Student: Which surface does this 63-residue helical minibinder cover? Its target is a DUF1795 domain-containing protein from an unclassified Nostoc.

Target: MNFKHLKQYRLLSSTAILVMGIATLTSLSFLRISQANQANPASTSGVNNQAVYTDRYGFKFSYSPTQFVVVSQSPQSGDTSAVGWIAIWTKQDYQKISGVYEGDYPPNVTISVHRNPQQLSLQKWIQQKDWIVDAKNFQQRTIGGHKGLFFTYRGLYEHENIIFKNPRDNNMILISFAKTNYDTSNDVVYRKAFNEAINSLKLANVAQRRSL

Starting binder: MILTDAEVSRLFVPILRDYLKDRDAGRLDAAVREEFRSAARELKRRAGNRRARNTVQRLIEEI

Modelled complex:
Amino acid sequence: MNFKHLKQYRLLSSTAILVMGIATLTSLSFLRISQANQANPASTSGVNNQAVYTDRYGFKFSYSPTQFVVVSQSPQSGDTSAVGWIAIWTKQDYQKISGVYEGDYPPNVTISVHRNPQQLSLQKWIQQKDWIVDAKNFQQRTIGGHKGLFFTYRGLYEHENIIFKNPRDNNMILISFAKTNYDTSNDVVYRKAFNEAINSLKLANVAQRRSL
Amino acid sequence: MILTDAEVSRLFVPILRDYLKDRDAGRLDAAVREEFRSAARELKRRAGNRRARNTVQRLIEEI
């Protein structure tokens, strides 16, 4: 038997789970910490049917404020390059996460901002991230004059994603839709938010910087 | 022990990565598939989130 090839599968044995469970108890619900660090609500400049969220990292997007809540919070990744984290929740799901309840947190839409100090291309940046598993279905897309890369990956949920490099600062802007693939009503609603954010995305450009 | 979504994700991602590495290397056999299913079932048993449990179950059925 070759012990050098023991799989991560053995981490879920009863003994391994007890050890991991003990270590995990000190890292209780990230949503409780997020509730304590709630960011300011997005701009309400869109009257009656659309609101605009403007991010300090040089992008903005539209959403339907009658259906969704946009929350800026501390990055929720062990990836130290992460500097910004925006979650888009339905109002109903936001009530669940804003309470003291634990349990049934639905997958949603997120927008994360990552530094890119090595000035990697979109695809090379994706490939170096160990939390991006089985990245595939790469498609170049241009949205509002900005070149992005659509792709899928797997974590706990399947993710549909588009990533942009912000020309202003080289930061990566990753828009991600975590889907259930079985709860059709959930996935339809959040796909609407995902598509709306992508299709309305505006990045700051060099000409705007000069006018300040 | 009941796990949050973040805890489930942190445990599952390395297991999925190792399974997919075996797939890409052409090393998937019945034993490897069953080891993955066994690990995924244990994770499902401990997940406190219904959507997480259902998502893991669908993957077990695909494998």

Tutor: Mostly loops. The binder's first helix lies across the target's Val133, Gly155 and Leu156, and its third helix meets Tyr157 and Tyr182, with the acidic Asp104 nearby. The first and second helices also touch Tyr9, near the target's N-terminus. All structures and changes in binding here are computed, not measured.

Student: What does Leu11Asp/Arg23Glu do to the starting binder?

Tutor: Computed binding goes down sharply, and the binder cannot be placed reliably. Its Leu11 rests against the target's Met20, and its Arg23 forms a salt bridge with the target's Asp134. The substitutions put charge at a greasy contact and an acid opposite an acid, so either could be responsible.

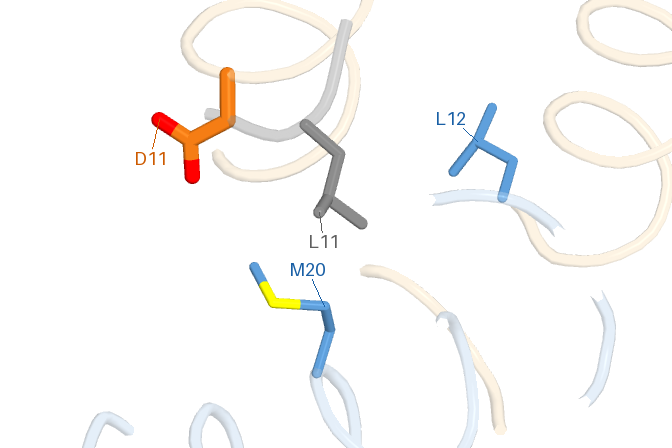
Leu11Asp overlaid on the earlier pose near target Leu12 and Met20, with the old side chain gray, the new one orange and target residues blue. In every panel, a dashed line is a polar contact in that particular model; a bond that most other predictions lack is treated as absent in the text.

Student: And Asn49Ile alone?

Tutor: It comes out behind in the prediction, again with no dependable placement. Asn49, in a binder loop, hydrogen-bonds to the target's Asp104 and the backbone of Tyr105. An isoleucine side chain can make neither bond, which probably explains the loss. The starting design remains our template, the best so far.

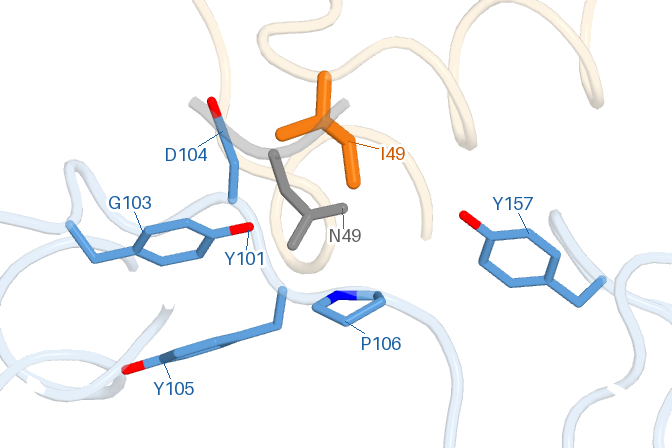
Asn49Ile with target Gly103, Asp104, Tyr105 and Pro106.

Student: How about Ala6Arg, in the first helix?

Tutor: The modelled interface improves greatly, and this becomes the template. Ala6 has no consistent partner, whereas arginine reaches the target's Tyr105. The binder resettles, bringing its Arg51 against the target's Tyr157 and giving up the Arg23 salt bridge. Arginine's reach and positive charge plausibly suit this aromatic, acidic loop, though the repositioning may contribute too.

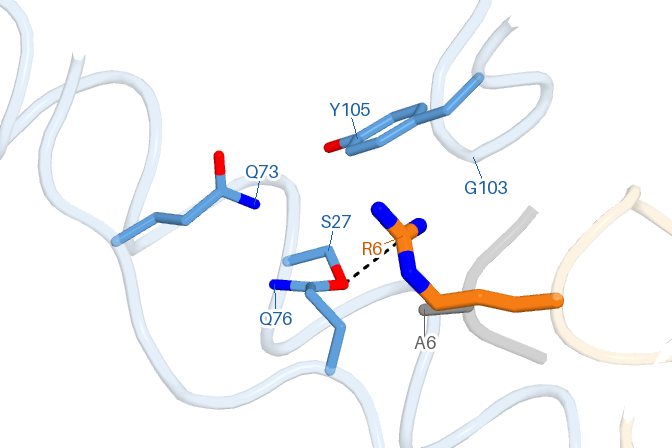
Ala6Arg with target Gln76, Gly103 and Tyr105.

Student: What follows from Met1Phe/Asp5Tyr/Arg10Val?

Tutor: Predicted affinity falls steeply. The binder's Asp5 hydrogen-bonds to the target's Tyr157; tyrosine lies against that residue and Pro106 but loses the bond. The binder moves, and its Arg51 leaves the target's Tyr157 and Tyr182. Binder positions 1 and 10 have little contact before or after, so I suspect Tyr5, although nothing isolates it.

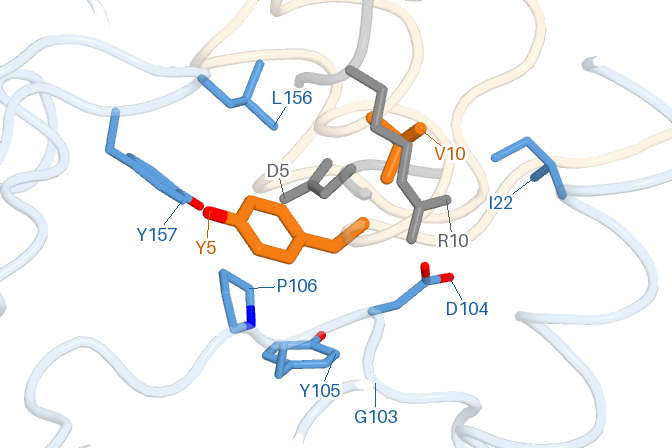
Asp5Tyr and Arg10Val with target Asp104, Pro106, Leu156 and Tyr157.

Student: What about Asn54Tyr/Leu59Phe, in the third helix?

Tutor: The predicted effect is positive, and both join the template. Like the asparagine before it, Tyr54 lies against the target's Tyr182, but its ring offers a broader surface. Phe59 grazes the target's Arg154, where leucine has no lasting contact. Better aromatic packing is a reasonable guess, but the binder also shifts and the credit cannot be divided.

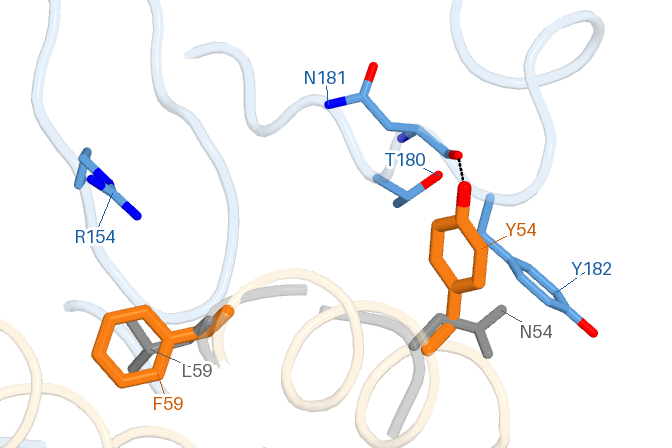
Asn54Tyr and Leu59Phe with target Arg154, Asn181 and Tyr182.

Student: How does Leu3Phe/Phe12Tyr/Ala39Gly fare?

Tutor: Computed binding is essentially unchanged, so the template stays. Phe3 finds the target's Leu18, Tyr12 keeps phenylalanine's contacts with the target's Gly155 and Leu156, and binder position 39 has no regular partner either way. Elsewhere, the binder's Arg6 gains a salt bridge to the target's Asp104 while its Asp5 loses contacts, so gains and losses may cancel.

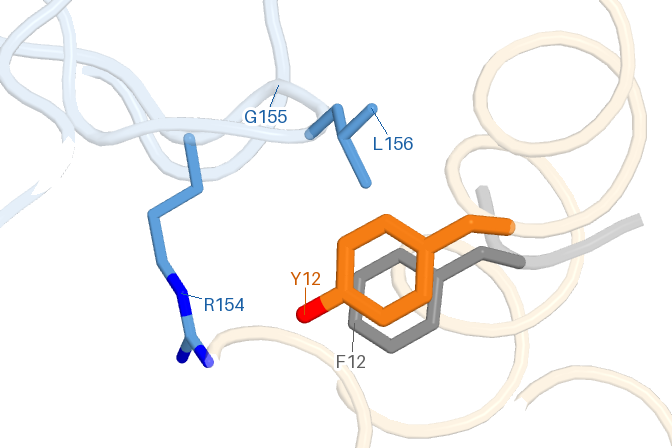
Phe12Tyr with target Arg154, Gly155 and Leu156.

Student: And Asp5Glu/Leu11Ile/Arg50Glu?

Tutor: This design comes out ahead in the prediction and becomes the template. Glu5 keeps the hydrogen bond to the target's Tyr157, adds contact with Leu156, and no longer sits close to the like-charged Asp104, though it loses a backbone bond there. Glu50 hydrogen-bonds to the target's Tyr182, which arginine only brushes. Ile11 preserves a contact with the target's own Leu11. The glutamates look the likelier contributors, but neither appears alone.

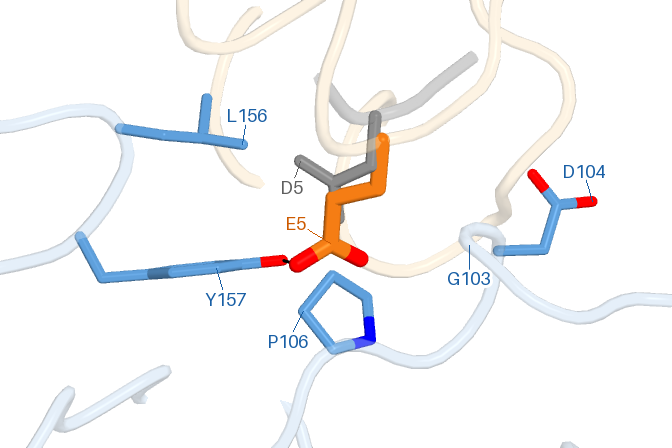
Asp5Glu with target Asp104, Pro106, Leu156 and Tyr157.

Student: What happens with Glu7Pro/Arg17Tyr/Glu42Val?

Tutor: The modelled interface deteriorates badly. Neither original glutamate has a stable target contact; Pro7 skims the target's Thr24 and Leu25, and Val42 meets its Leu18. Tyr17 stays against the target's Val133 but loses arginine's hydrogen bond to the Asp130 backbone. The binder's Glu5 also loses its hold on the target's Pro106, Leu156 and Tyr157. Proline may distort the first helix and dislodge it.

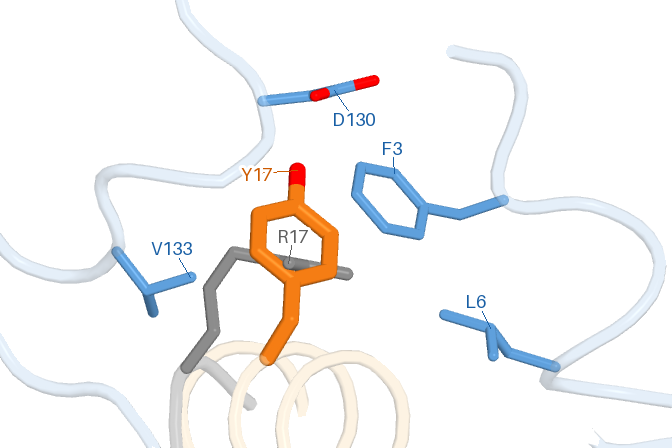
Arg17Tyr with target Asp130 and Val133.

Student: What does Ile11Phe/Val13Leu/Glu62Lys give?

Tutor: A large fall in predicted affinity, with no trustworthy bound arrangement. In the template, Ile11 touches the target's Leu11, Val13 fits against its Trp131 and Gly155, and Glu62 pairs with its Arg154. Larger side chains could crowd the first helix's contacts, and lysine would face a positive charge. Any of these might matter.

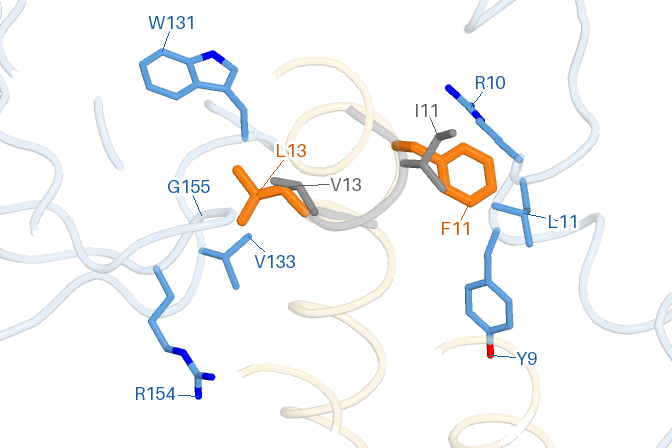
Ile11Phe and Val13Leu overlaid on the earlier pose, with target Leu11, Trp131 and Gly155.

Student: And Phe12Tyr/Arg17Tyr/Glu35Asp?

Tutor: It comes out about level in the prediction and is not carried forward. Tyr12 again covers the target's Gly155 and Leu156, and Tyr17 keeps Val133 without the Asp130 bond. Binder position 35, in the second helix, trades a hydrogen bond to the target's His5 for contact with Leu6 and a salt bridge to Arg10. Since Tyr17 is tolerated here, the earlier loss more likely involves Pro7 or Val42.

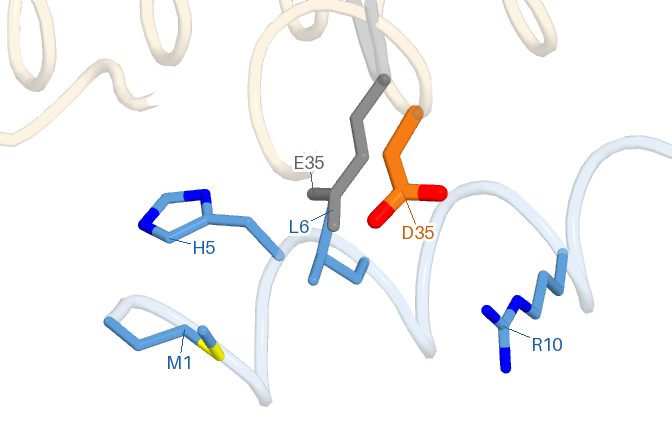
Glu35Asp with target His5, Leu6 and Arg10.

Student: What is the effect of Ser9Arg/Glu62Asp?

Tutor: Predicted affinity holds steady, and the template stands. Arg9 touches the target's Leu156 as serine does, while the shorter Asp62 loses the salt bridge to the target's Arg154. That bridge seems dispensable, unless something compensates, such as the binder's Arg23 moving away from that same positive charge.

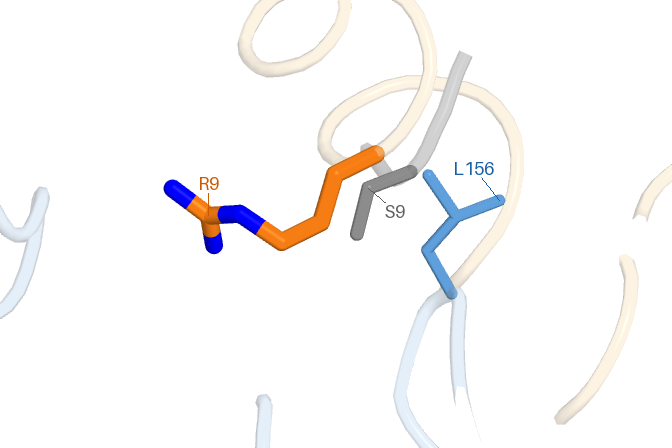
Ser9Arg with target Leu156.

Student: How about Glu7Leu/Arg51Gln?

Tutor: The predicted effect is strongly negative, and the binder's position becomes uncertain. Glu7 has no persistent target contact. Arg51, however, hydrogen-bonds to the target's Asn108, Tyr157 and Pro106 backbone while lying against Tyr157 and Tyr182. Glutamine is shorter and uncharged, and probably cannot maintain that network. Still, both designs that replace Glu7 fare poorly, so it could matter too.

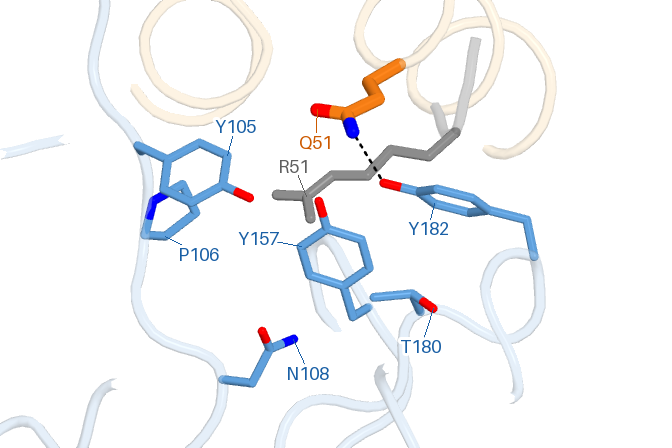
Arg51Gln with target Pro106, Asn108, Tyr157 and Tyr182.

Student: And Arg17Lys by itself?

Tutor: Computed binding hardly moves, so the template keeps arginine. Lysine retains contact with the target's Val133 but drops the Asp130 backbone bond, while the binder's Arg6 gains a salt bridge to the target's Asp104. As with tyrosine, covering Val133 appears sufficient.

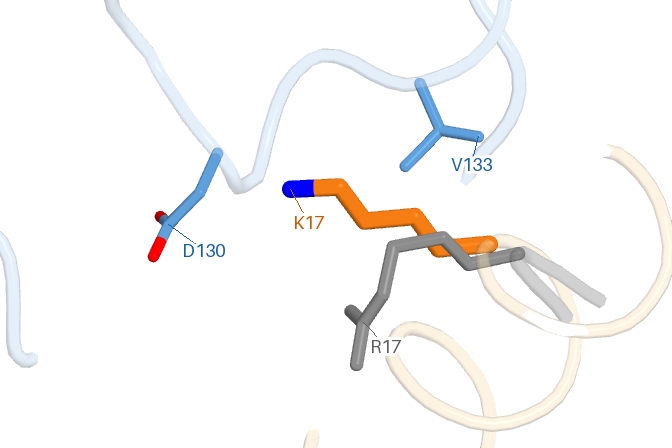
Arg17Lys with target Asp130 and Val133.

Student: What does Val13Asp/Ala31Lys/Glu34Met do?

Tutor: Computed binding goes down. Binder positions 31 and 34 stay clear of the target before and after. Val13 nestles against the target's Trp131 and Gly155, whereas aspartate makes only glancing contacts there. Putting a charge into this largely nonpolar patch is the likeliest cost.

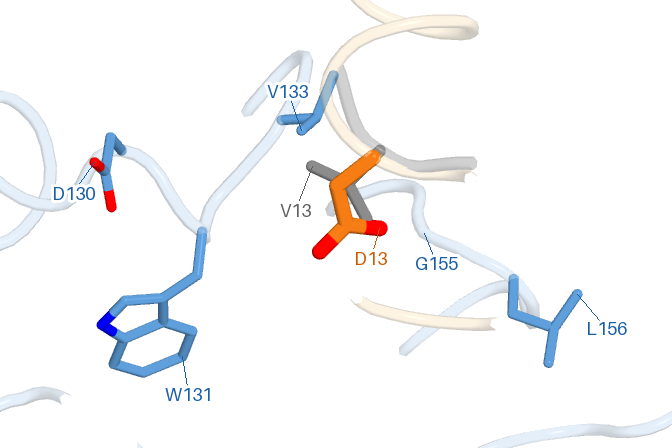
Val13Asp with target Trp131, Val133, Gly155 and Leu156.

Student: What about Ala39Leu, in the second helix?

Tutor: The predicted effect is neutral, and the template is unchanged. Alanine just brushes the target's Leu11, while leucine rests against its Tyr9, and the binder's Asp22 gains a hydrogen bond to the target's His5. The contacts do not explain why these additions bring no benefit.

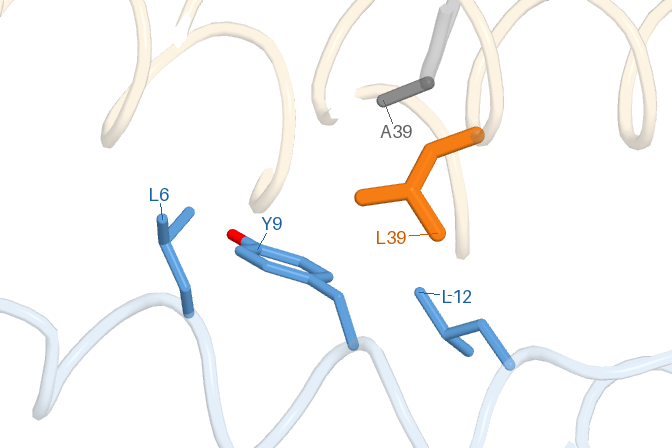
Ala39Leu with target Leu6, Tyr9 and Leu12.

Student: And Val8Phe/Leu16Gln?

Tutor: This design falls far behind in the prediction. Phe8 touches the target's Leu156, as valine does. Gln16 swaps leucine's packing against the target's Val133 and Arg154 for a hydrogen bond to the Gly155 backbone. As the binder shifts, its Phe12 leaves Gly155 and its Arg51 loses the bond to the target's Tyr157. Lost nonpolar contact at 16, extra bulk at 8, or both could be responsible.

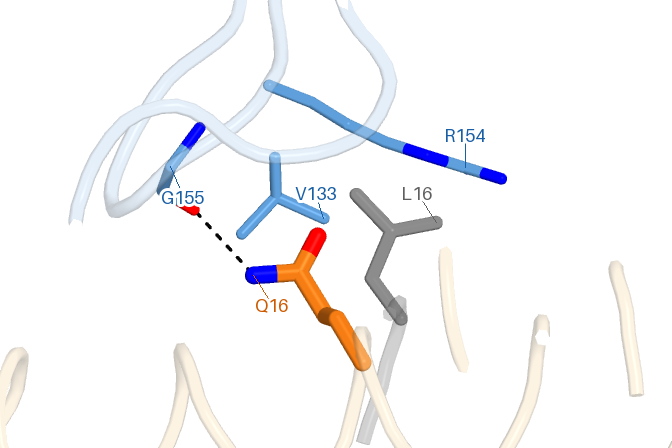
Leu16Gln with target Val133, Arg154 and Gly155.

Student: Which design is best overall?

Tutor: The template carrying Asp5Glu/Ala6Arg/Leu11Ile/Arg50Glu/Asn54Tyr/Leu59Phe. Its predicted binding is far better than the starting binder's, and its interface is modelled with confidence.

Final binder: MILTEREVSRIFVPILRDYLKDRDAGRLDAAVREEFRSAARELKRRAGNERARYTVQRFIEEI

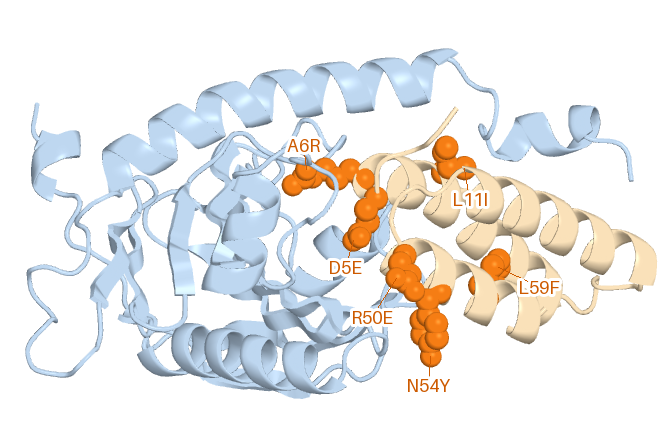
The final complex, with the target pale blue, the binder pale orange and side chains that differ from the start as orange spheres.

Student: So what does this target want from a binder?

Tutor: The predictions favor a nonpolar face on the binder's first helix: Val8, an aromatic ring at 12, Val13 and Leu16, covering the target's Trp131, Val133, Gly155 and Leu156, with Ile11 alongside. Arginine at binder position 6 gives the clearest single gain, although its partner varies and is the target's Gln76 in the final model.

Around the target's Asp104, Tyr157 and Tyr182, they favor hydrogen bonding from the binder's Glu5, Asn49, Glu50 and Arg51, with Tyr54 providing a ring against Tyr182. Binder positions 9, 17, 35 and 39 appear more permissive.

They disfavor isoleucine at binder position 49. With less certainty, because these substitutions come in groups, they argue against polar or bulkier residues on the nonpolar face, proline in the first helix, tyrosine at 5, lysine at 62 and replacing Arg51.